# Swapping side chains on a minibinder for a YhcH/YjgK/YiaL family protein

The target is a bacterial YhcH/YjgK/YiaL family protein.

Target sequence: MIYDEFENIGLYCKQGDKLHRALKYAFGFDLSQPDGEYEVEGREIFAKVQTYETAPAEEKKFESHKEYYDIQVLRSGCERQDISLGQKLEPLGEYDPHKDVIKLKAPQIYSSIVMEPGKFAVFYPQDIHRPNCNLNGKCKVRKICMKVKI

Starting binder: QSEAFRLSDAEVEELMEEYIRRFVRQVRREEVTDEADAKMYQDIYADIFRADLKRRMGRDEEGREERDRVVDRHVAEFYERLEPVIQRLLQQQQ

This is the structural model for those sequences.
């Protein structure tokens, strides 16, 4: 996974790369536009723009994705996300091919990151994460979730 | 209550200078030569600066409208200060 500030995107990708184009779209998204899906480059790169309130971590499930990289940028608010690297994927249910998501049993060992404006995270298929968790109580979040086809 | 809801002129200046430095570092690191690209980074950094100012000034509902006016004024200044910086950076890369 990647977790860094926008200033540092050039350490991971170059202008013209899919990741770079997706990150610039997410950080540059016009916030006057409504929530929903936006095709950036057909289904190879698209955005899910979402507004929600965070919840207690115990109410959320760990997840991973199979067909897309998951790139998350918060344009407002803050949230905690739990992450686990190198752990076995233990399903709680079936893979959902329409949402490209599988819910997972909570790993025994995990770490947490703080998502806030100016930061981004990239989750590859092996990256187990639990998003949308309260950091310091309930927070309203506007998130741009970029989907980049593997 | 906390002094974190008030930012002095010096604290705002320090924060603005930091975001200007970040902008300059990124434009140089990525070797940006096109003015339209530089302006896109200006918009992105202005938005990040705006969000950071709002966070530092707190979430007081009673003062929210005044906070947003103050933030808008500082973001406008950020744009004004970045304009000559952009022109200098593009000249240096010619």
């Amino acid at each position: 996974m990647i977790y860094d500030e926008f200033e540092n995107i050039g350490l991971y990708c170059k202008q013209g790369d899919k990741l770079h184009r997706a990150l610039k779209y997410a950080f540059g998204f016009d916030l006057s536009q409504p929530d929903g899906e936006y095709e950036v480059e057909g289904r190879e790169i698209f955005a899910k723009v979402q507004t929600y309130e965070t919840a207690p971590a115990e109410e959320k499930k760990f997840e991973s994705h199979k067909e897309y990289y998951d790139i998350q940028v918060l344009r407002s608010g803050c949230e905690r996300q739990d992450i686990s690297l190198g752990q076995k994927l233990e399903p709680l249910g079936e893979y959902d091919p329409h949402k490209d998501v599988i819910k997972l049993k909570a790993p025994q060992i995990y770490s947490s990151i703080v998502m806030e404006p100016g930061k981004f995270a990239v989750f590859y298929p092996q990256d187990i994460h639990r998003p949308n968790c309260n950091l310091n109580g309930k927070c309203k979040v506007r998130k741009i979730c970029m989907k980049v086809k593997i | 209550q906390s002094e974190a809801f008030r930012l002095s002129d010096a604290e705002v200046e320090e924060l603005m200078e930091e975001y200007i430095r970040r902008f300059v570092r990124q434009v140089r690191r990525e070797e940006v030569t096109d003015e339209a690209d530089a302006k896109m980074y200006q918009d992105i950094y202005a938005d990040i600066f705006r969000a950071d100012l709002k966070r530092r000034m707190g979430r007081d509902e009673e003062g929210r409208e005044e906070r947003d006016r103050v933030v808008d004024r500082h973001v406008a200044e950020f744009y004004e200060r970045l304009e000559p910086v952009i022109q200098r950076l593009l000249q240096q890369q010619q």

All the structures and binding outcomes here came from a model, and none was measured.

## Round 1: A51→Y

The binder's A51, on its second helix, rested against the target's P117. With A51→Y, the binder was predicted to bind about as readily as before.

The tyrosine kept that contact and also reached the target's E116. This spot apparently had room for a ring but little need for one, and the starting design remained the running best.

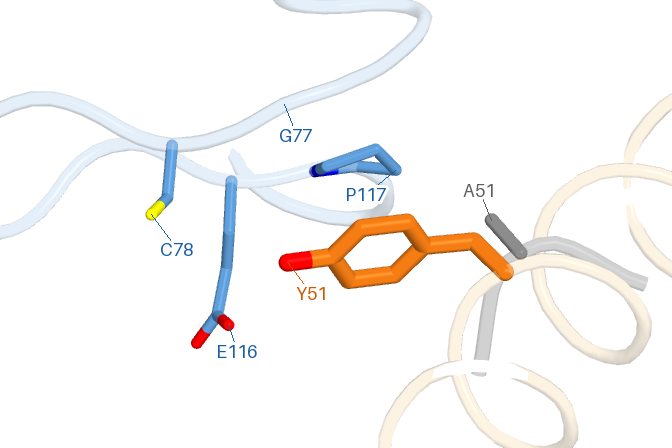
A51→Y near the target's E116 and P117, with the old side chain in gray, the new one in orange and target residues in blue. Dashes in these pictures mark polar contacts in a single prediction; the text counts only contacts that most of the models share.

## Round 2: I48→A

One turn back along that helix, I48 packed against the target's F6, F27 and G118. The model's call on I48→A was worse binding.

Alanine only grazed the target's P117 and G118 and reached neither phenylalanine. Several other contacts slipped, including those of the binder's I44 with the target's G28 and its Y45 with the target's F6. Shortening the side chain probably left a hydrophobic patch less well covered, so I48 stayed.

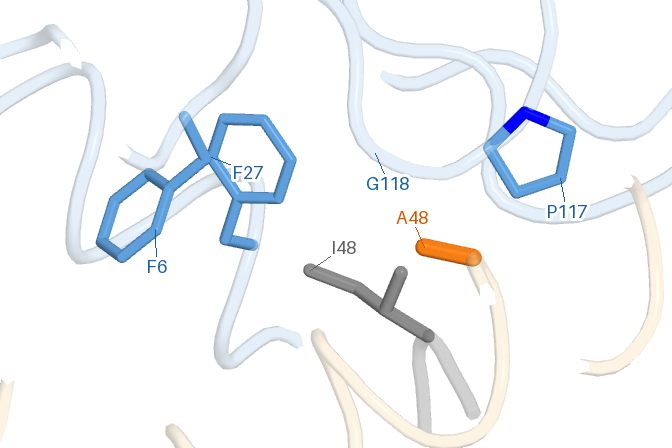
I48→A with the target's F6, F27, P117 and G118.

## Round 3: E18→R + M40→V + I44→V

E18, on the binder's first helix, had no steady contact with the target. On the second helix, M40 lay against the target's K24, and I44 against its F6, F27 and G28. The computed result of the three swaps was tighter binding.

R18 made no lasting contact either. V40 touched the target's K24, F27 and G28, while V44 kept F6 and F27. The binder's D37 gained packing against the target's K24, though its E30 lost a hydrogen bond to the target's H20.

The compact valines may have let the helix sit more snugly, but no swap was tested alone, so the credit could not be divided. All three went into the new running best.

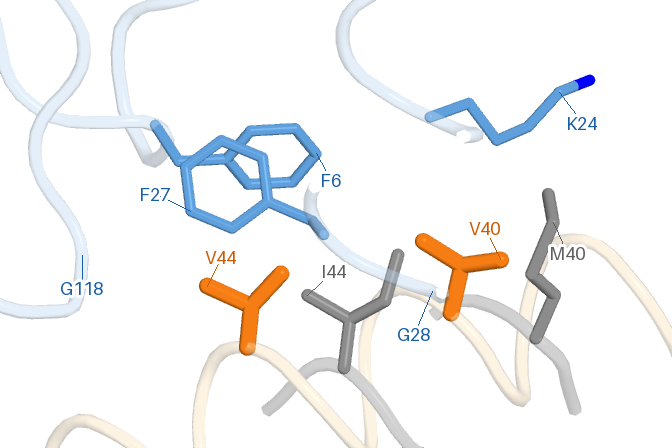
M40→V and I44→V with the target's F6, K24, F27 and G28.

## Round 4: Q26→K + E31→D + Y45→F

Q26, on the first helix, hydrogen-bonded to the backbone of the target's F6 and packed against F6 and E7. The binder's loop residue E31 brushed the target's Q15, and Y45, on the second helix, brushed its E7. Together, the swaps left a weaker predicted binder.

K26 and F45 both packed against the target's E7, and D31 stayed at the fringe. The hydrogen bond from position 26 was gone, as were the binder's R25 salt bridge and R29 backbone hydrogen bond to that same E7. A salt bridge from the binder's R22 to the target's E5 appeared. The combined polar losses may have been the cost, and the swaps were dropped.

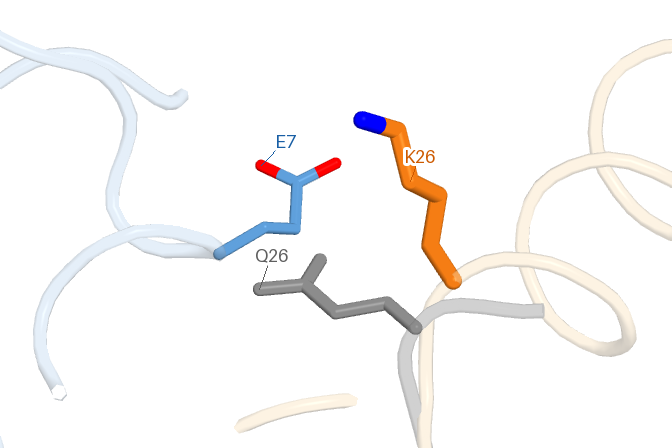
Q26→K beside the target's E7, with the old binder laid onto the new pose.

## Round 5: Q26→N

This swap shortened Q26, which touched the target's F6 and E7, by one carbon. With Q26→N in place, the binder's grip was expected to stay about the same.

Asparagine still packed against E7 but gave up both the packing and the hydrogen bond with F6. That bond therefore looked dispensable, and its loss alone was unlikely to explain round 4. The running best kept Q26.

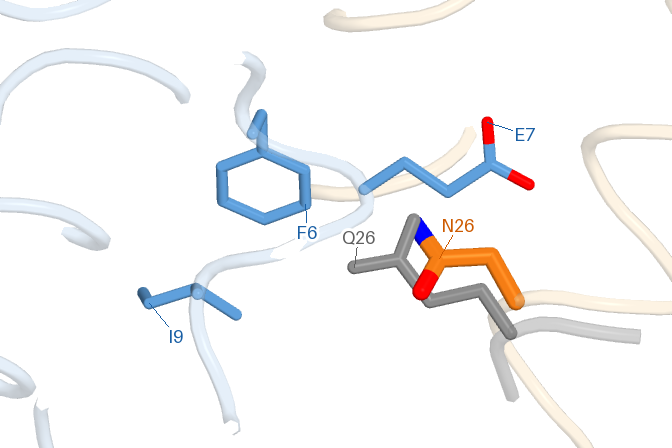
Q26→N with the target's F6, E7 and I9.

## Round 6: D43→E + V44→Q + D47→V

All three positions lay on the binder's second helix. D43 skimmed the target's F27, G28 and R75, V44 packed against its F6 and F27, and D47 formed a salt bridge with its R75. Compared with the running best, the variant's modelled binding was far worse.

E43 hardly reached R75, Q44 put a polar amide against the two phenylalanines, and V47 traded the salt bridge for contact with the target's P117. Burying an amide and removing a charge pair could each have hurt, but their effects could not be separated. None of the swaps was kept.

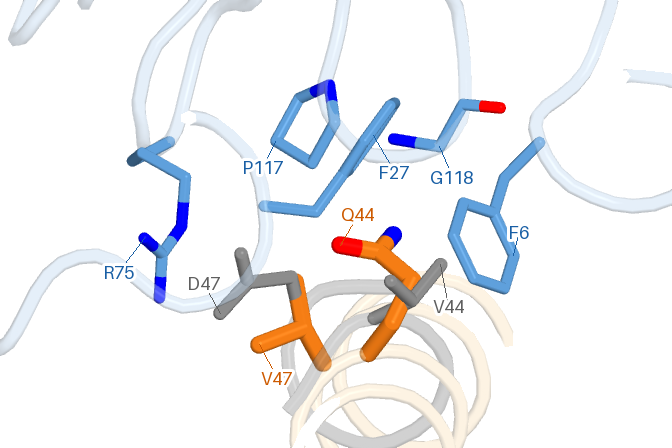
V44→Q and D47→V with the target's F6, F27, R75 and P117.

## Round 7: D43→L

Here D43, with its faint contacts to the target's F27, G28 and R75, was changed alone. Carrying D43→L, the binder was predicted to bind much as it had.

Leucine packed against the target's G28. The position evidently needed no negative charge, but a little hydrophobic contact brought no clear benefit either. The running best was unchanged.

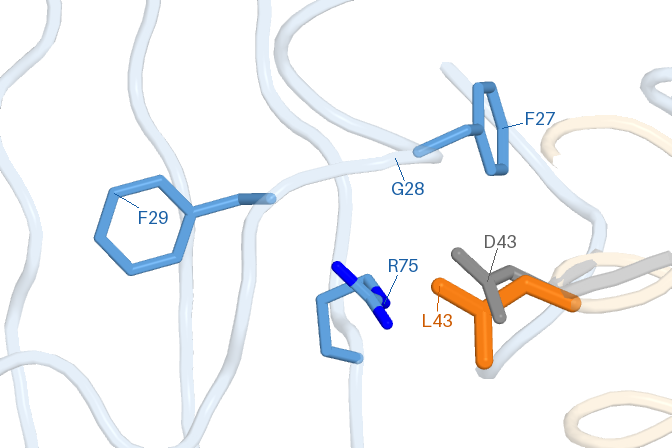
D43→L near the target's F27, G28 and R75.

## Round 8: R22→T + D37→Q + D47→H

Each original residue formed a salt bridge: R22, on the first helix, with the target's E7, and D37 and D47, on the second, with its K24 and R75. The call for this trio was far worse predicted binding.

The model could not place the variant on the target with confidence, so there were no new contacts to interpret. Removing charge pairs from both helices at once was a plausible cause, and the variant was set aside.

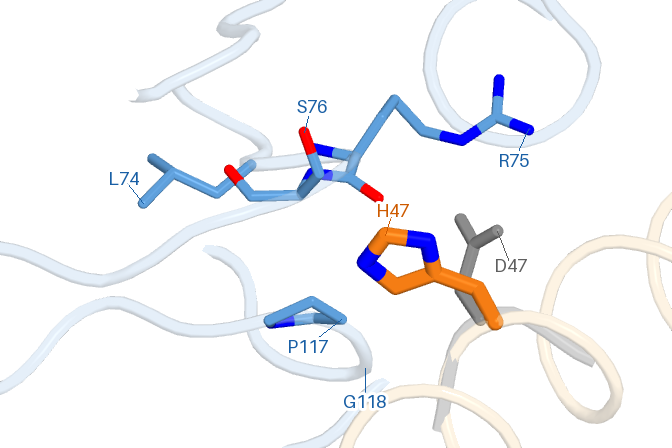
D47→H near the target's R75, P117 and G118, with the variant laid onto the earlier design's pose.

## Round 9: Q26→Y

An aromatic ring replaced Q26, the residue that hydrogen-bonded to the backbone of the target's F6 and lay against F6 and E7. Computed binding for Q26→Y was essentially unaltered.

Tyrosine kept the packing without the hydrogen bond. The binder's Y45 gained a hydrogen bond to the target's E7, while its R25 lost the salt bridge there. Position 26 again seemed tolerant, with nearby contacts perhaps standing in for one another. Glutamine stayed.

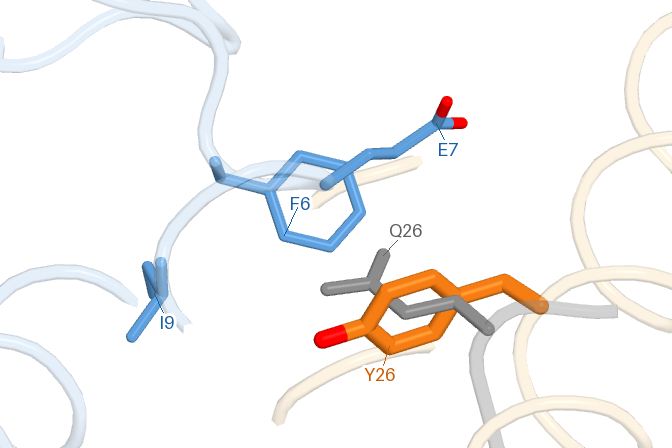
Q26→Y with the target's F6, E7 and I9.

## Round 10: E31→Y + D47→E + R59→F

The binder's loop residues E31 and R59 made glancing contact with the target's Q15 and N136, respectively, while D47 paired with its R75. These swaps left a much weaker binder in the prediction.

Neither new ring found a steady partner. E47 kept the salt bridge and also packed against R75, so the contacts did not explain a drop this large. The swaps were discarded.

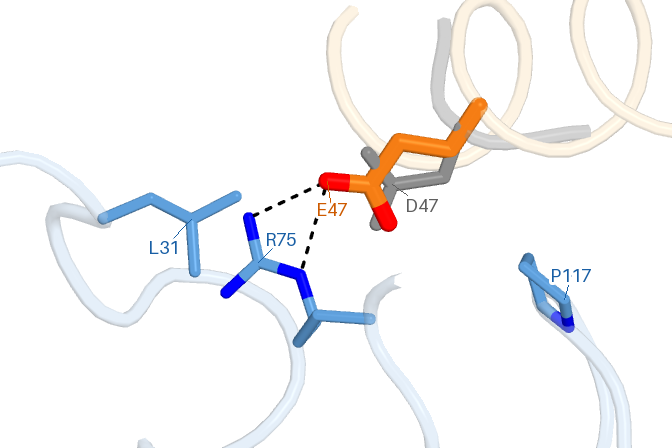
D47→E with the target's L31, R75 and P117.

## Round 11: E31→S

E31, in the loop after the first helix, only just reached the target's Q15. Given E31→S, the binder's hold was expected neither to tighten nor to loosen appreciably.

Serine made the same marginal contact, suggesting that the glutamate's charge contributed little. The running best stood.

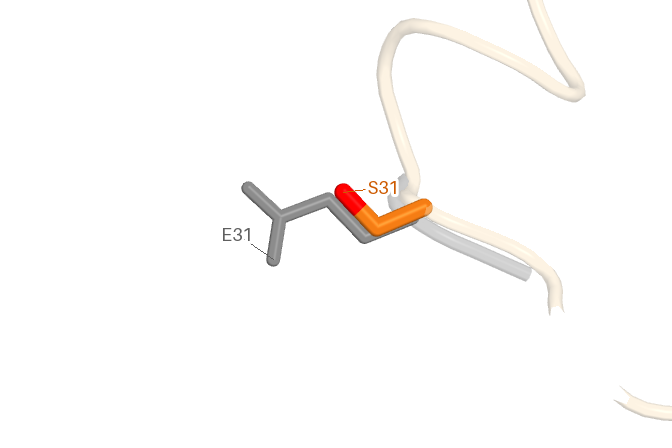
E31→S, with no target residue close enough to be drawn.

## Round 12: V40→T

The binder's V40 sat against the target's K24, F27 and G28. Set against the running best, V40→T was predicted to bind worse.

Threonine kept K24 and F27 but lost G28. It has nearly the shape of valine, with a hydroxyl in place of one methyl, so the comparison suggested that this site preferred a nonpolar surface. Valine was retained.

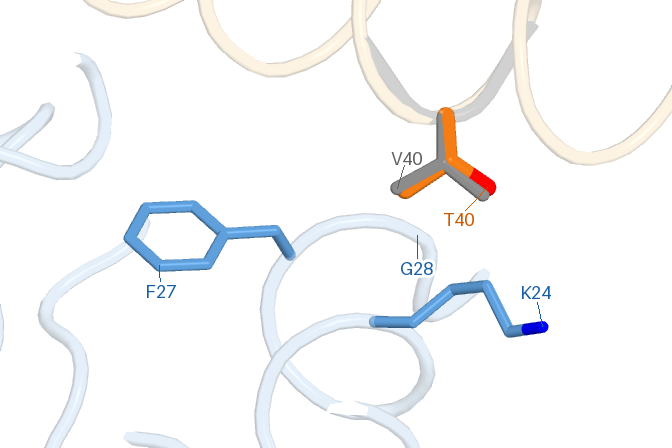
V40→T with the target's K24, F27 and G28.

## Round 13: D43→N

This swap turned the carboxylate of D43, which hovered near the target's F27, G28 and R75, into an amide. With D43→N, the binder was predicted to bind more readily.

N43 hydrogen-bonded to the backbone of the target's F27. The binder's Y41 also gained a hydrogen bond to the target's H20, while its D37 lost packing against the target's K24 but kept their salt bridge.

Asparagine can donate a hydrogen bond to a backbone carbonyl, which neither charged aspartate nor leucine can do. Since leucine had removed the charge without benefit, the new bond was the likelier explanation. D43→N joined the running best.

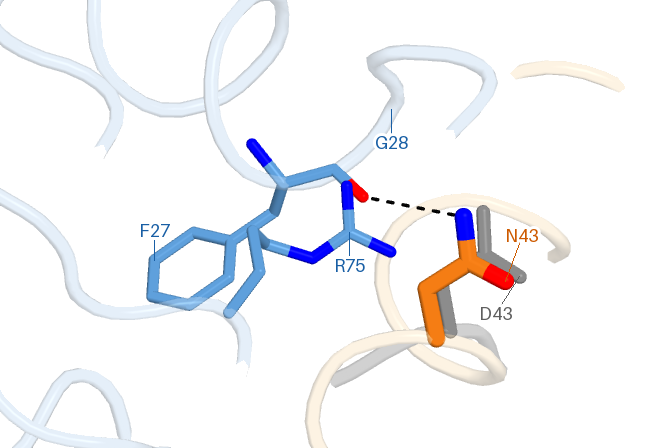
D43→N with the target's F27, G28 and R75.

## Round 14: V32→N + D37→S + Y41→Q

The binder's loop residue V32 grazed the target's Q15. On the second helix, D37 paired with the target's K24, and Y41 packed against its F6 and hydrogen-bonded to its H20. The model's verdict on these swaps was far worse binding.

No reliable bound arrangement emerged. Losing a charge pair and an aromatic ring together may have unseated this end of the helix, though the individual costs were unknown. Nothing was carried forward.

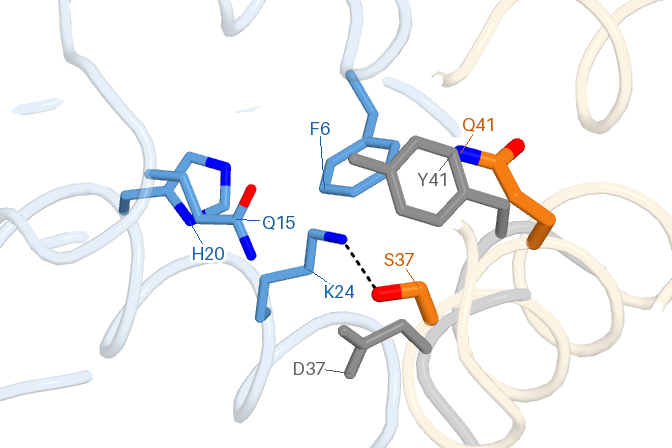
D37→S and Y41→Q with the target's F6, Q15, H20 and K24.

## Round 15: V40→Q + D47→E + I48→Y

Along the second helix, V40 touched the target's K24, F27 and G28, D47 packed and paired with its R75, and I48 now rested against its G118. The computed outcome was far weaker binding.

The binder shifted on the target. Q40 hydrogen-bonded to the target's K24 but left F27 and G28, and Y48 reached F6 and F27. E47 kept its salt bridge but came close to the target's D30, a like charge.

Despite some new contacts, the binder's R25 lost its salt bridge, and Q26 and N43 lost their hydrogen bonds to the target's backbone. Three larger side chains probably could not fit the earlier arrangement, and they were not kept.

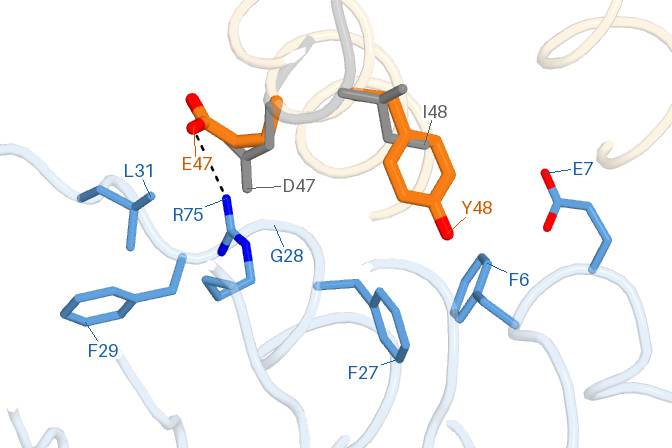
D47→E and I48→Y with the target's F6, F27 and R75, with the old binder laid onto the new pose.

## The best design

The overall best came from round 13 and carried E18→R + M40→V + D43→N + I44→V. Its predicted binding was far better than the starting design's, and its interface was modelled with confidence.

Final binder: QSEAFRLSDAEVEELMERYIRRFVRQVRREEVTDEADAKVYQNVYADIFRADLKRRMGRDEEGREERDRVVDRHVAEFYERLEPVIQRLLQQQQ

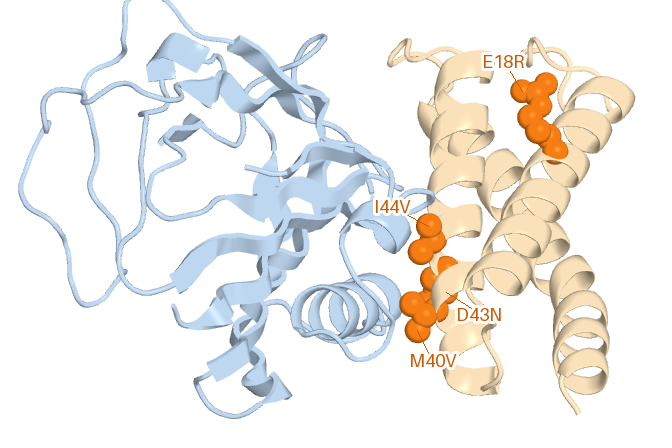
The final complex, with the target in pale blue, the binder in pale orange and side chains that differ from the start as orange spheres.

## What this target wants

The predictions favored compact, nonpolar side chains on the binder's second helix, facing the target's F6, F27, G28 and G118. Valines at 40 and 44 and isoleucine at 48 filled that role, with Y41 also covering F6 and bonding to H20. At binder position 43, they favored asparagine, which could bond to the backbone of the target's F27.

Complementary charges surrounded this patch. The binder's R22 and R25 paired with the target's E7, D37 with K24, D47 with R75, and R55 with E116. Every variant that replaced D37 or D47 was predicted to be far worse, even when glutamate preserved the charge at 47. Those swaps always came with others, so keeping both aspartates was the cautious reading.

Binder positions 26, 31 and 51 tolerated the single swaps tried, without predicted gain. The clearest things to avoid were a polar side chain at 40 and cutting 48 down to alanine. With less certainty, the predictions also argued against an amide at 44, enlarging several central residues together, or removing several salt bridges at once.